Reading a nanobody interface with a DUF2505 protein

How does a binder grip a surface where oily side chains lie among charged ones? The target here, a DUF2505 domain-containing protein from Actinomycetes, mixes leucines, valines and prolines with acidic and basic residues across helices, strands and loops. Covering nonpolar surface is generally favorable, but polar groups that lose their water need new partners.

Target sequence: MQISESFVYPAPVELVFEMMTDEDFQSQVCVATFAISHSVEITFDGPDRAAVHTSREMPTKGFPDYAKRIVGMSITANQTIVYDDPDEEGVRFGNMRISMGHAPVGLIGSIVLTPTAEDHTKVEVLGELTSSIPLIGNKIVEAAAPLVTAGIHKERETGLAWLTRV

Starting nanobody: EVQLVESGGGVVQPGGSLRLSCAASGFTIGNGALYWYRQAAGIERELIASISSNGTTVYVDSVKGRFTISRDNSENTMYLQMNSLRAEDTGLYYCARYDSGSRSKRERKAYWGQGTLVTVSS

Here is the predicted structure of the unmutated complex.
Amino acid sequence: MQISESFVYPAPVELVFEMMTDEDFQSQVCVATFAISHSVEITFDGPDRAAVHTSREMPTKGFPDYAKRIVGMSITANQTIVYDDPDEEGVRFGNMRISMGHAPVGLIGSIVLTPTAEDHTKVEVLGELTSSIPLIGNKIVEAAAPLVTAGIHKERETGLAWLTRV
Amino acid sequence: EVQLVESGGGVVQPGGSLRLSCAASGFTIGNGALYWYRQAAGIERELIASISSNGTTVYVDSVKGRFTISRDNSENTMYLQMNSLRAEDTGLYYCARYDSGSRSKRERKAYWGQGTLVTVSS
């Protein structure tokens, strides 16, 4: 299943990247998505390359009963985004992966930060949400997709507040 | 000296409309992004809308579809058209501008107006 979200932050790309690689911001996103528990680890290779790892325990309250019986009352989502050096236009590419612990569902994709004006940055999240189990995997993916989309929207709200707070 | 002056606030019933103005002096509004913030009692100022130098607009979800940010470069003035007002829209409304080129949130300096009060009540 394809996941595709696009939005604009009213801030320069350098500030958006600083936010995306900030431990407090990533922790706030985990809390905003109703994580039961979470951890954040960020490592840098120079000023512009970074690996952002988050682990969060997520409730399955919104899942269908058949999905809850398979994955239980919570799942652990492990997310890694690896940002490369910016290109000539200042565009930053992040290679994104999400795994769901013992659940047979994951996401492979990208996050791209594009300066659209001096003071604004376009964010594009593209991903493929898939399951490793034939047959029932499609139903698990269908149950997980709205949660992933809602998480992206909550991250956008958190980012807007972060970038524009005084 | 950069100055921003808000006007157009007032008392309105739920479902009503208001148009706020932000008159700028000391800079040309078309050369950078402009922002509308609001502050409800006991709450931090929050962004509600922005307009970029090239005309791209951003809205927070709570006002999207109800509010419209615009600017008139010939009048050096930004506007906020507020429709379908709700009680939760009550607060002080500020326009703002940031220094361009800041890389860090700690270094990002803001210029504020004095605010204009909007009260939505029956």

All structures and outcomes here come from computation, with no affinity measured. Numbering is sequential along each chain and follows no antibody scheme. Each round mutates the running best nanobody, initially the starting design.

1. Is I51G+V58Y, in the binding loop CDR2, beneficial, detrimental or neutral? Result: predicted to be strongly detrimental. Binder V58 rests against target V8 and P10, while binder I51 only grazes target H120. The variant cannot be placed reliably on the target. Tyrosine may crowd the small nonpolar patch, or glycine may loosen the loop, but the pair does not separate these possibilities.

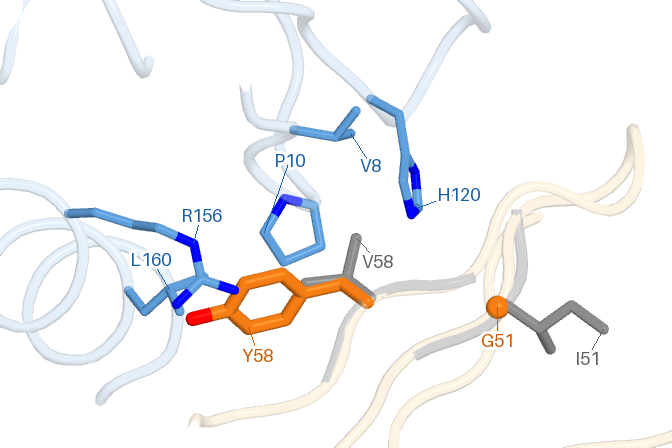
I51G+V58Y laid onto the earlier pose near target V8, P10, H120, R156 and L160, with old side chains gray, new ones orange and target residues blue. In every panel, a dashed line is a polar contact in that particular model; the text counts only contacts that most of the models share.

2. Is the CDR2 variant S52Y worse at binding than the running best? Result: yes, predicted to be far worse. Binder S52 sits against target H120, and with tyrosine there the model finds no convincing arrangement. A large ring probably does not fit the space that serine occupies.

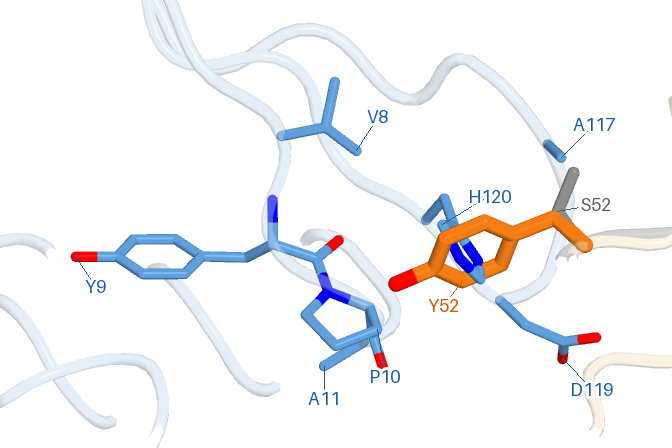
S52Y laid onto the earlier pose, with target residues including V8, P10, A117, D119 and H120.

3. Is N54D+R103T, spanning CDR2 and CDR3, going to bind the target worse? Result: no, it is predicted to bind better, and both mutations are kept. Binder N54 hydrogen-bonds to the backbone of target T116, whereas D54 only brushes target T116 and A117. Binder R103 lies against target E14, whereas T103 lightly meets target L15 and E18. Both positions lose contact, so the contacts do not explain the gain, and neither mutation can be credited alone.

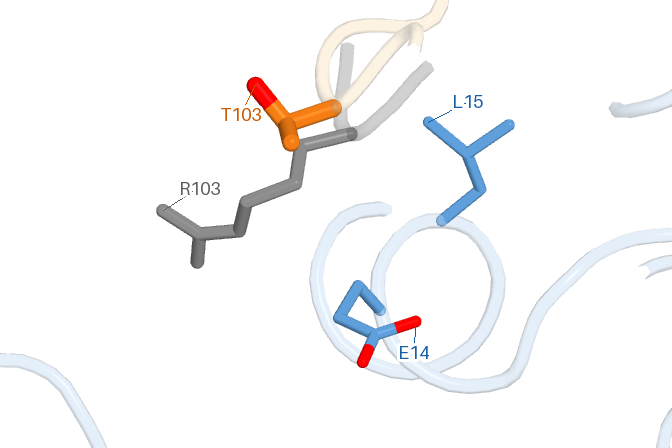
R103T beside target E14 and L15.

4. Would K105I, in CDR3, compromise the binder's hold? Result: unlikely; the hold is predicted to tighten, and K105I joins the running best. Binder K105 lies against target R165, bringing positive charges together. I105 instead nestles against target L15, E18 and L163, with its backbone hydrogen-bonded to that glutamate. The gain plausibly comes from removing repulsion and giving the helical leucines a nonpolar partner.

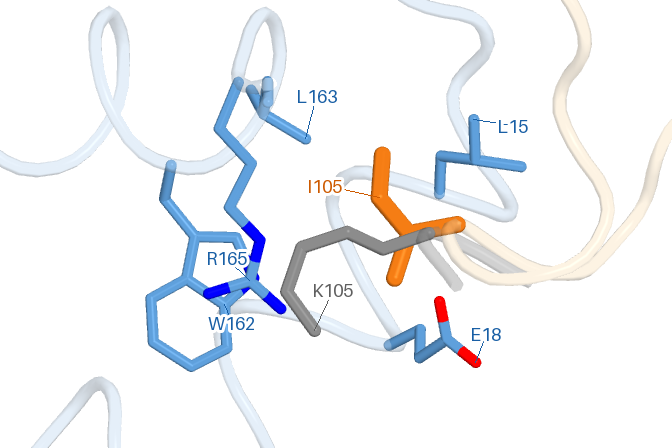
K105I with target L15, E18, W162, L163 and R165.

5. Should S50I, in CDR2, be considered a gain-of-binding variant? Result: no, it suffers a large predicted loss. Binder S50 hydrogen-bonds to target H120, and the variant has no dependable placement. Isoleucine removes the hydroxyl and adds branched bulk, either of which could be costly beside the histidine.

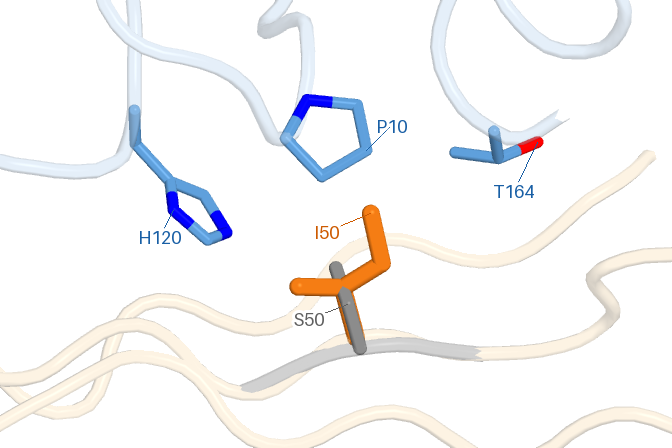
S50I laid onto the earlier pose near target P10, H120 and T164.

6. Is A33R, in CDR1, likely to hurt the interaction? Result: yes, the predicted harm is severe. Binder A33 rests on target D119 and hydrogen-bonds to it through the binder backbone. Arginine might seem a natural partner for aspartate, yet no trustworthy complex emerges. Lack of room probably outweighs any charge attraction.

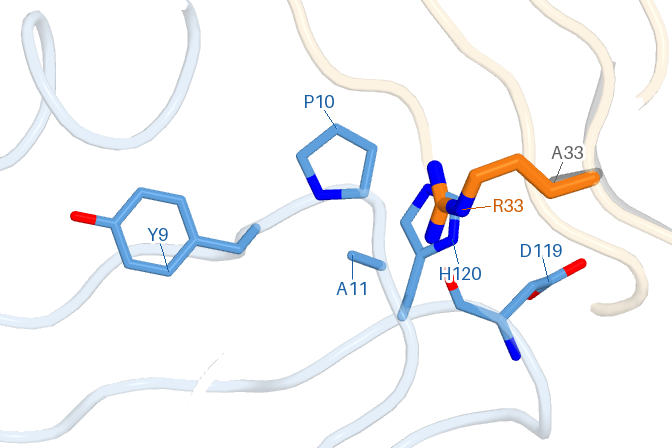
A33R laid onto the earlier pose near target Y9, P10, A11, D119 and H120.

7. Which label fits G30S+G32Y, in CDR1: beneficial, detrimental or neutral? Result: predicted to be beneficial, so both are carried forward. Binder position 30 has no steady contact before or after, and position 32 trades a faint touch on target D119 for one on target E118. Elsewhere, binder R108 gains a salt bridge to target D119, while binder A33 eases off that residue. Replacing flexible glycines may settle the loop and help indirectly, though their separate effects are unknown.

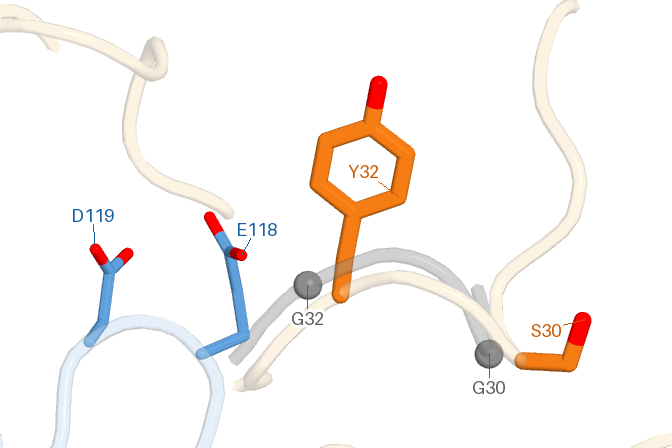
G30S+G32Y with target E118 and D119.

8. Does the CDR3 variant S104W bind worse than the running best? Result: yes, it is predicted to be worse. Binder S104 skims target L15 and E18, while W104 leans on the glutamate. Binder A33 regains its packing against target D119, but binder R108 loses its salt bridge there. A bulky ring against a charged residue may offer too little to repay the rearrangement.

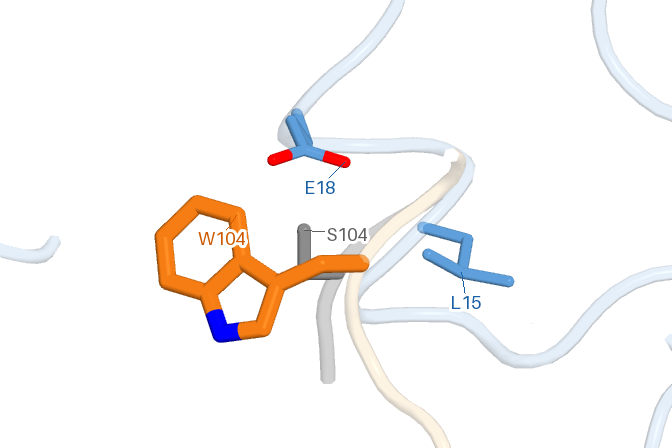
S104W beside target L15 and E18.

9. Is A33S, in CDR1, going to weaken binding? Result: no, it is predicted to bind about equally, and alanine stays. Binder A33 now only brushes target E118, D119 and H120. Serine adds hydrogen bonds with target E118 and H120. These may merely repay the cost of taking polar groups out of water, so added bonds need not mean a better design.

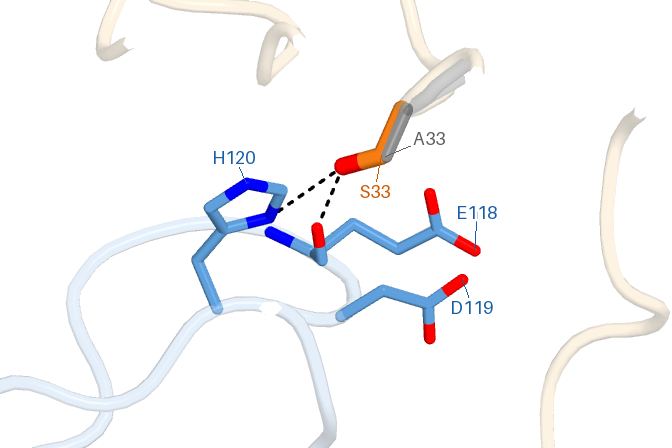
A33S with target E118, D119 and H120.

10. Would S102E+S104K, in CDR3, loosen the binder's hold? Result: unlikely; the predicted hold stays about the same, and the pair is not kept. Binder position 102 grazes target L15 either way, while K104 makes fuller contact with target E18 than serine does. At target D119, packing by binder A33 again replaces the salt bridge from binder R108. Losing that bridge therefore does not always carry a net penalty; here, lysine near glutamate may compensate.

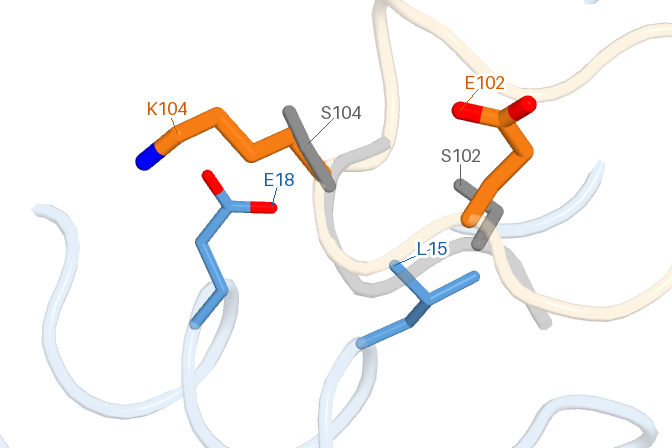
S102E+S104K beside target L15 and E18.

11. Does I105D, in CDR3, count as a gain-of-binding variant? Result: no, it is predicted to lose binding. Binder I105 covers target L15 and L163 and makes a backbone hydrogen bond to target E18. D105 keeps only a faint contact with that glutamate, and binder R108 loses its bond to the backbone of target L163. Aspartate probably suits neither the leucines nor their acidic neighbor. Isoleucine thus outranks both charged residues tried here.

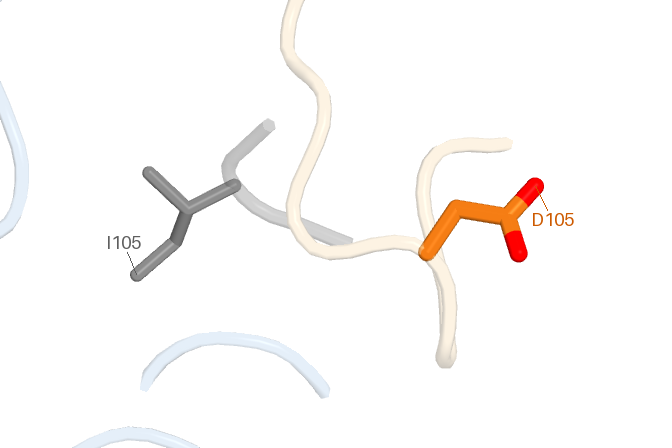
I105D, with the previous binder laid onto the new pose.

12. Would you expect A33N, in CDR1, to hurt the interaction? Result: yes, it is predicted to hurt badly. Alanine's light contacts with target E118, D119 and H120 give way to a complex that cannot be modelled with confidence. With serine tolerated but asparagine and arginine heavily penalized, a size limit is the simplest inference.

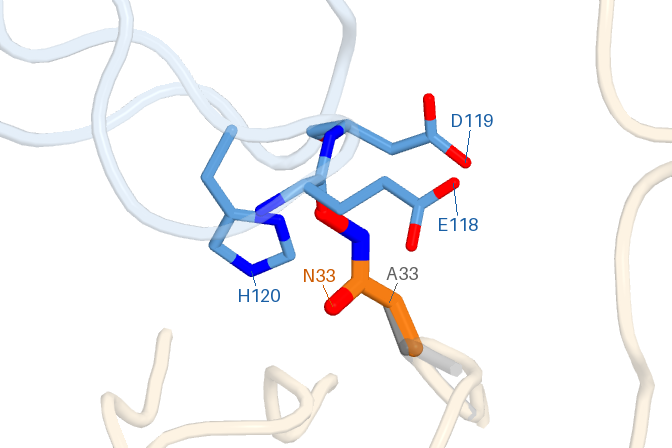
A33N with target E118, D119 and H120.

13. How would you label Y59N+R108K, in CDR2 and CDR3: beneficial, detrimental or neutral? Result: predicted to be highly detrimental. The backbone hydrogen bond from binder Y59 to target R156 disappears. Binder R108 bonds to the backbones of target P10 and L163, lies against target A11 and L15, and pairs with target D119; K108 retains only the leucine contact. Binder Y37 also loses packing against target T164. Lysine keeps the charge but probably cannot replace arginine's broad, hydrogen-bonding head, although Y59N may share the blame.

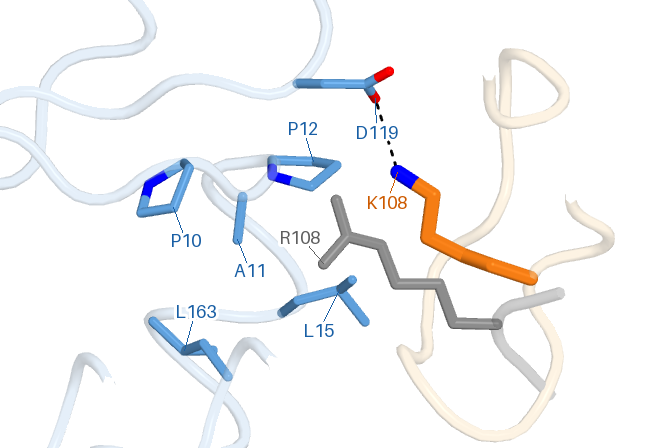
R108K with target P10, A11, P12, L15, D119 and L163.

14. Is S52T+T56Y, in CDR2, a poorer binder than the running best? Result: yes, it is predicted to be poorer. Binder T52 keeps serine's contact with target H120 and adds target A117, while position 56 stays against target V8. Binder A33 and S53 gain contacts with target E118. However, binder Y59 loses its bond to target R156, and binder R108 its bridge to target D119. The larger side chains may shift the binder, trading distant contacts for local ones.

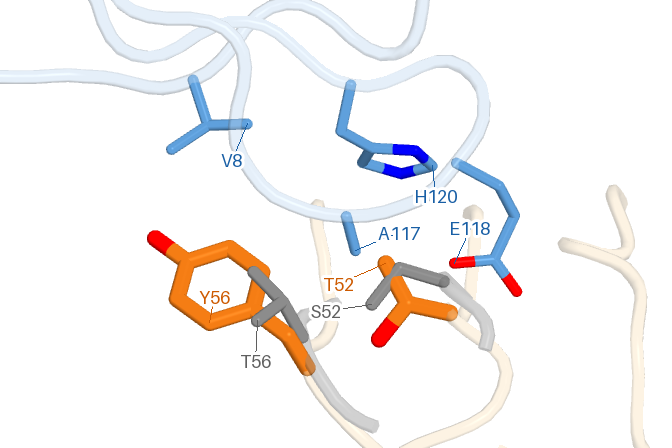
S52T+T56Y with target V8, A117, E118 and H120.

15. Is S52T+Y98N, in CDR2 and CDR3, going to bind the target worse? Result: yes, far worse in the prediction. Binder position 52 still meets target H120. Binder Y98 skims target D119 and T164, and N98 only the aspartate. Despite some new packing elsewhere, binder Y35 loses its bond and packing with target P10, and binder Y37 its bond to the backbone of target T164. Binder Y98 may support these other tyrosines, but S52T appears in both this round and the previous one and cannot be cleared.

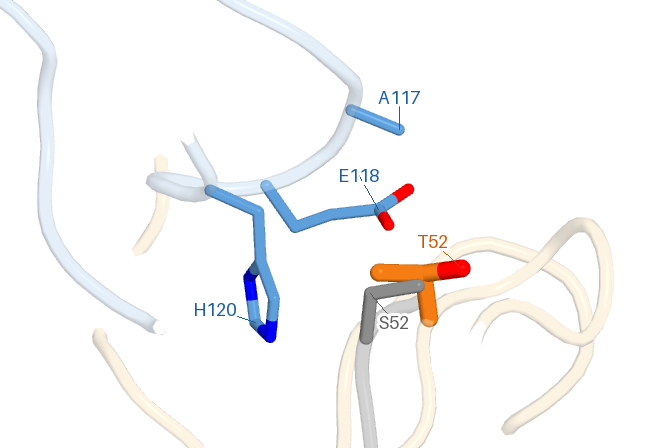
S52T with target A117, E118 and H120.

The overall best is the round 7 design, carrying G30S+G32Y+N54D+R103T+K105I. It has a confidently modelled interface and is predicted to bind far better than the start.

Final nanobody: EVQLVESGGGVVQPGGSLRLSCAASGFTISNYALYWYRQAAGIERELIASISSDGTTVYVDSVKGRFTISRDNSENTMYLQMNSLRAEDTGLYYCARYDSGSTSIRERKAYWGQGTLVTVSS

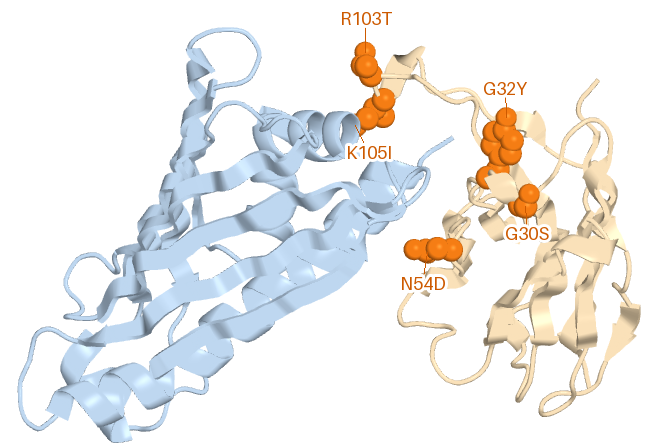
The final complex, with the target pale blue, the binder pale orange and side chains that differ from the start as orange spheres.

What does this target want from a binder? In CDR3, the predictions favor a nonpolar side chain at 105, against target L15 and L163, and arginine at 108, reaching the target backbone and target D119. They favor small residues beside target E118, D119 and H120: alanine or serine at binder position 33, and serine at 50 and 52.

The rest of the modelled interface is less directly tested. Binder Y35 and Y37 hydrogen-bond to the target backbone, binder T56 and V58 cover target V8, and the binder's Y59 backbone and acidic D61 engage target R156. Binder framework residue L47 meets target T164, while binder R45 and W112 meet target V166.

The predictions argue against bulk at binder positions 33, 50 and 52, charge at 105 and tryptophan at 104. Paired mutations also suggest caution in replacing binder I51, V58, Y59, Y98 or R108.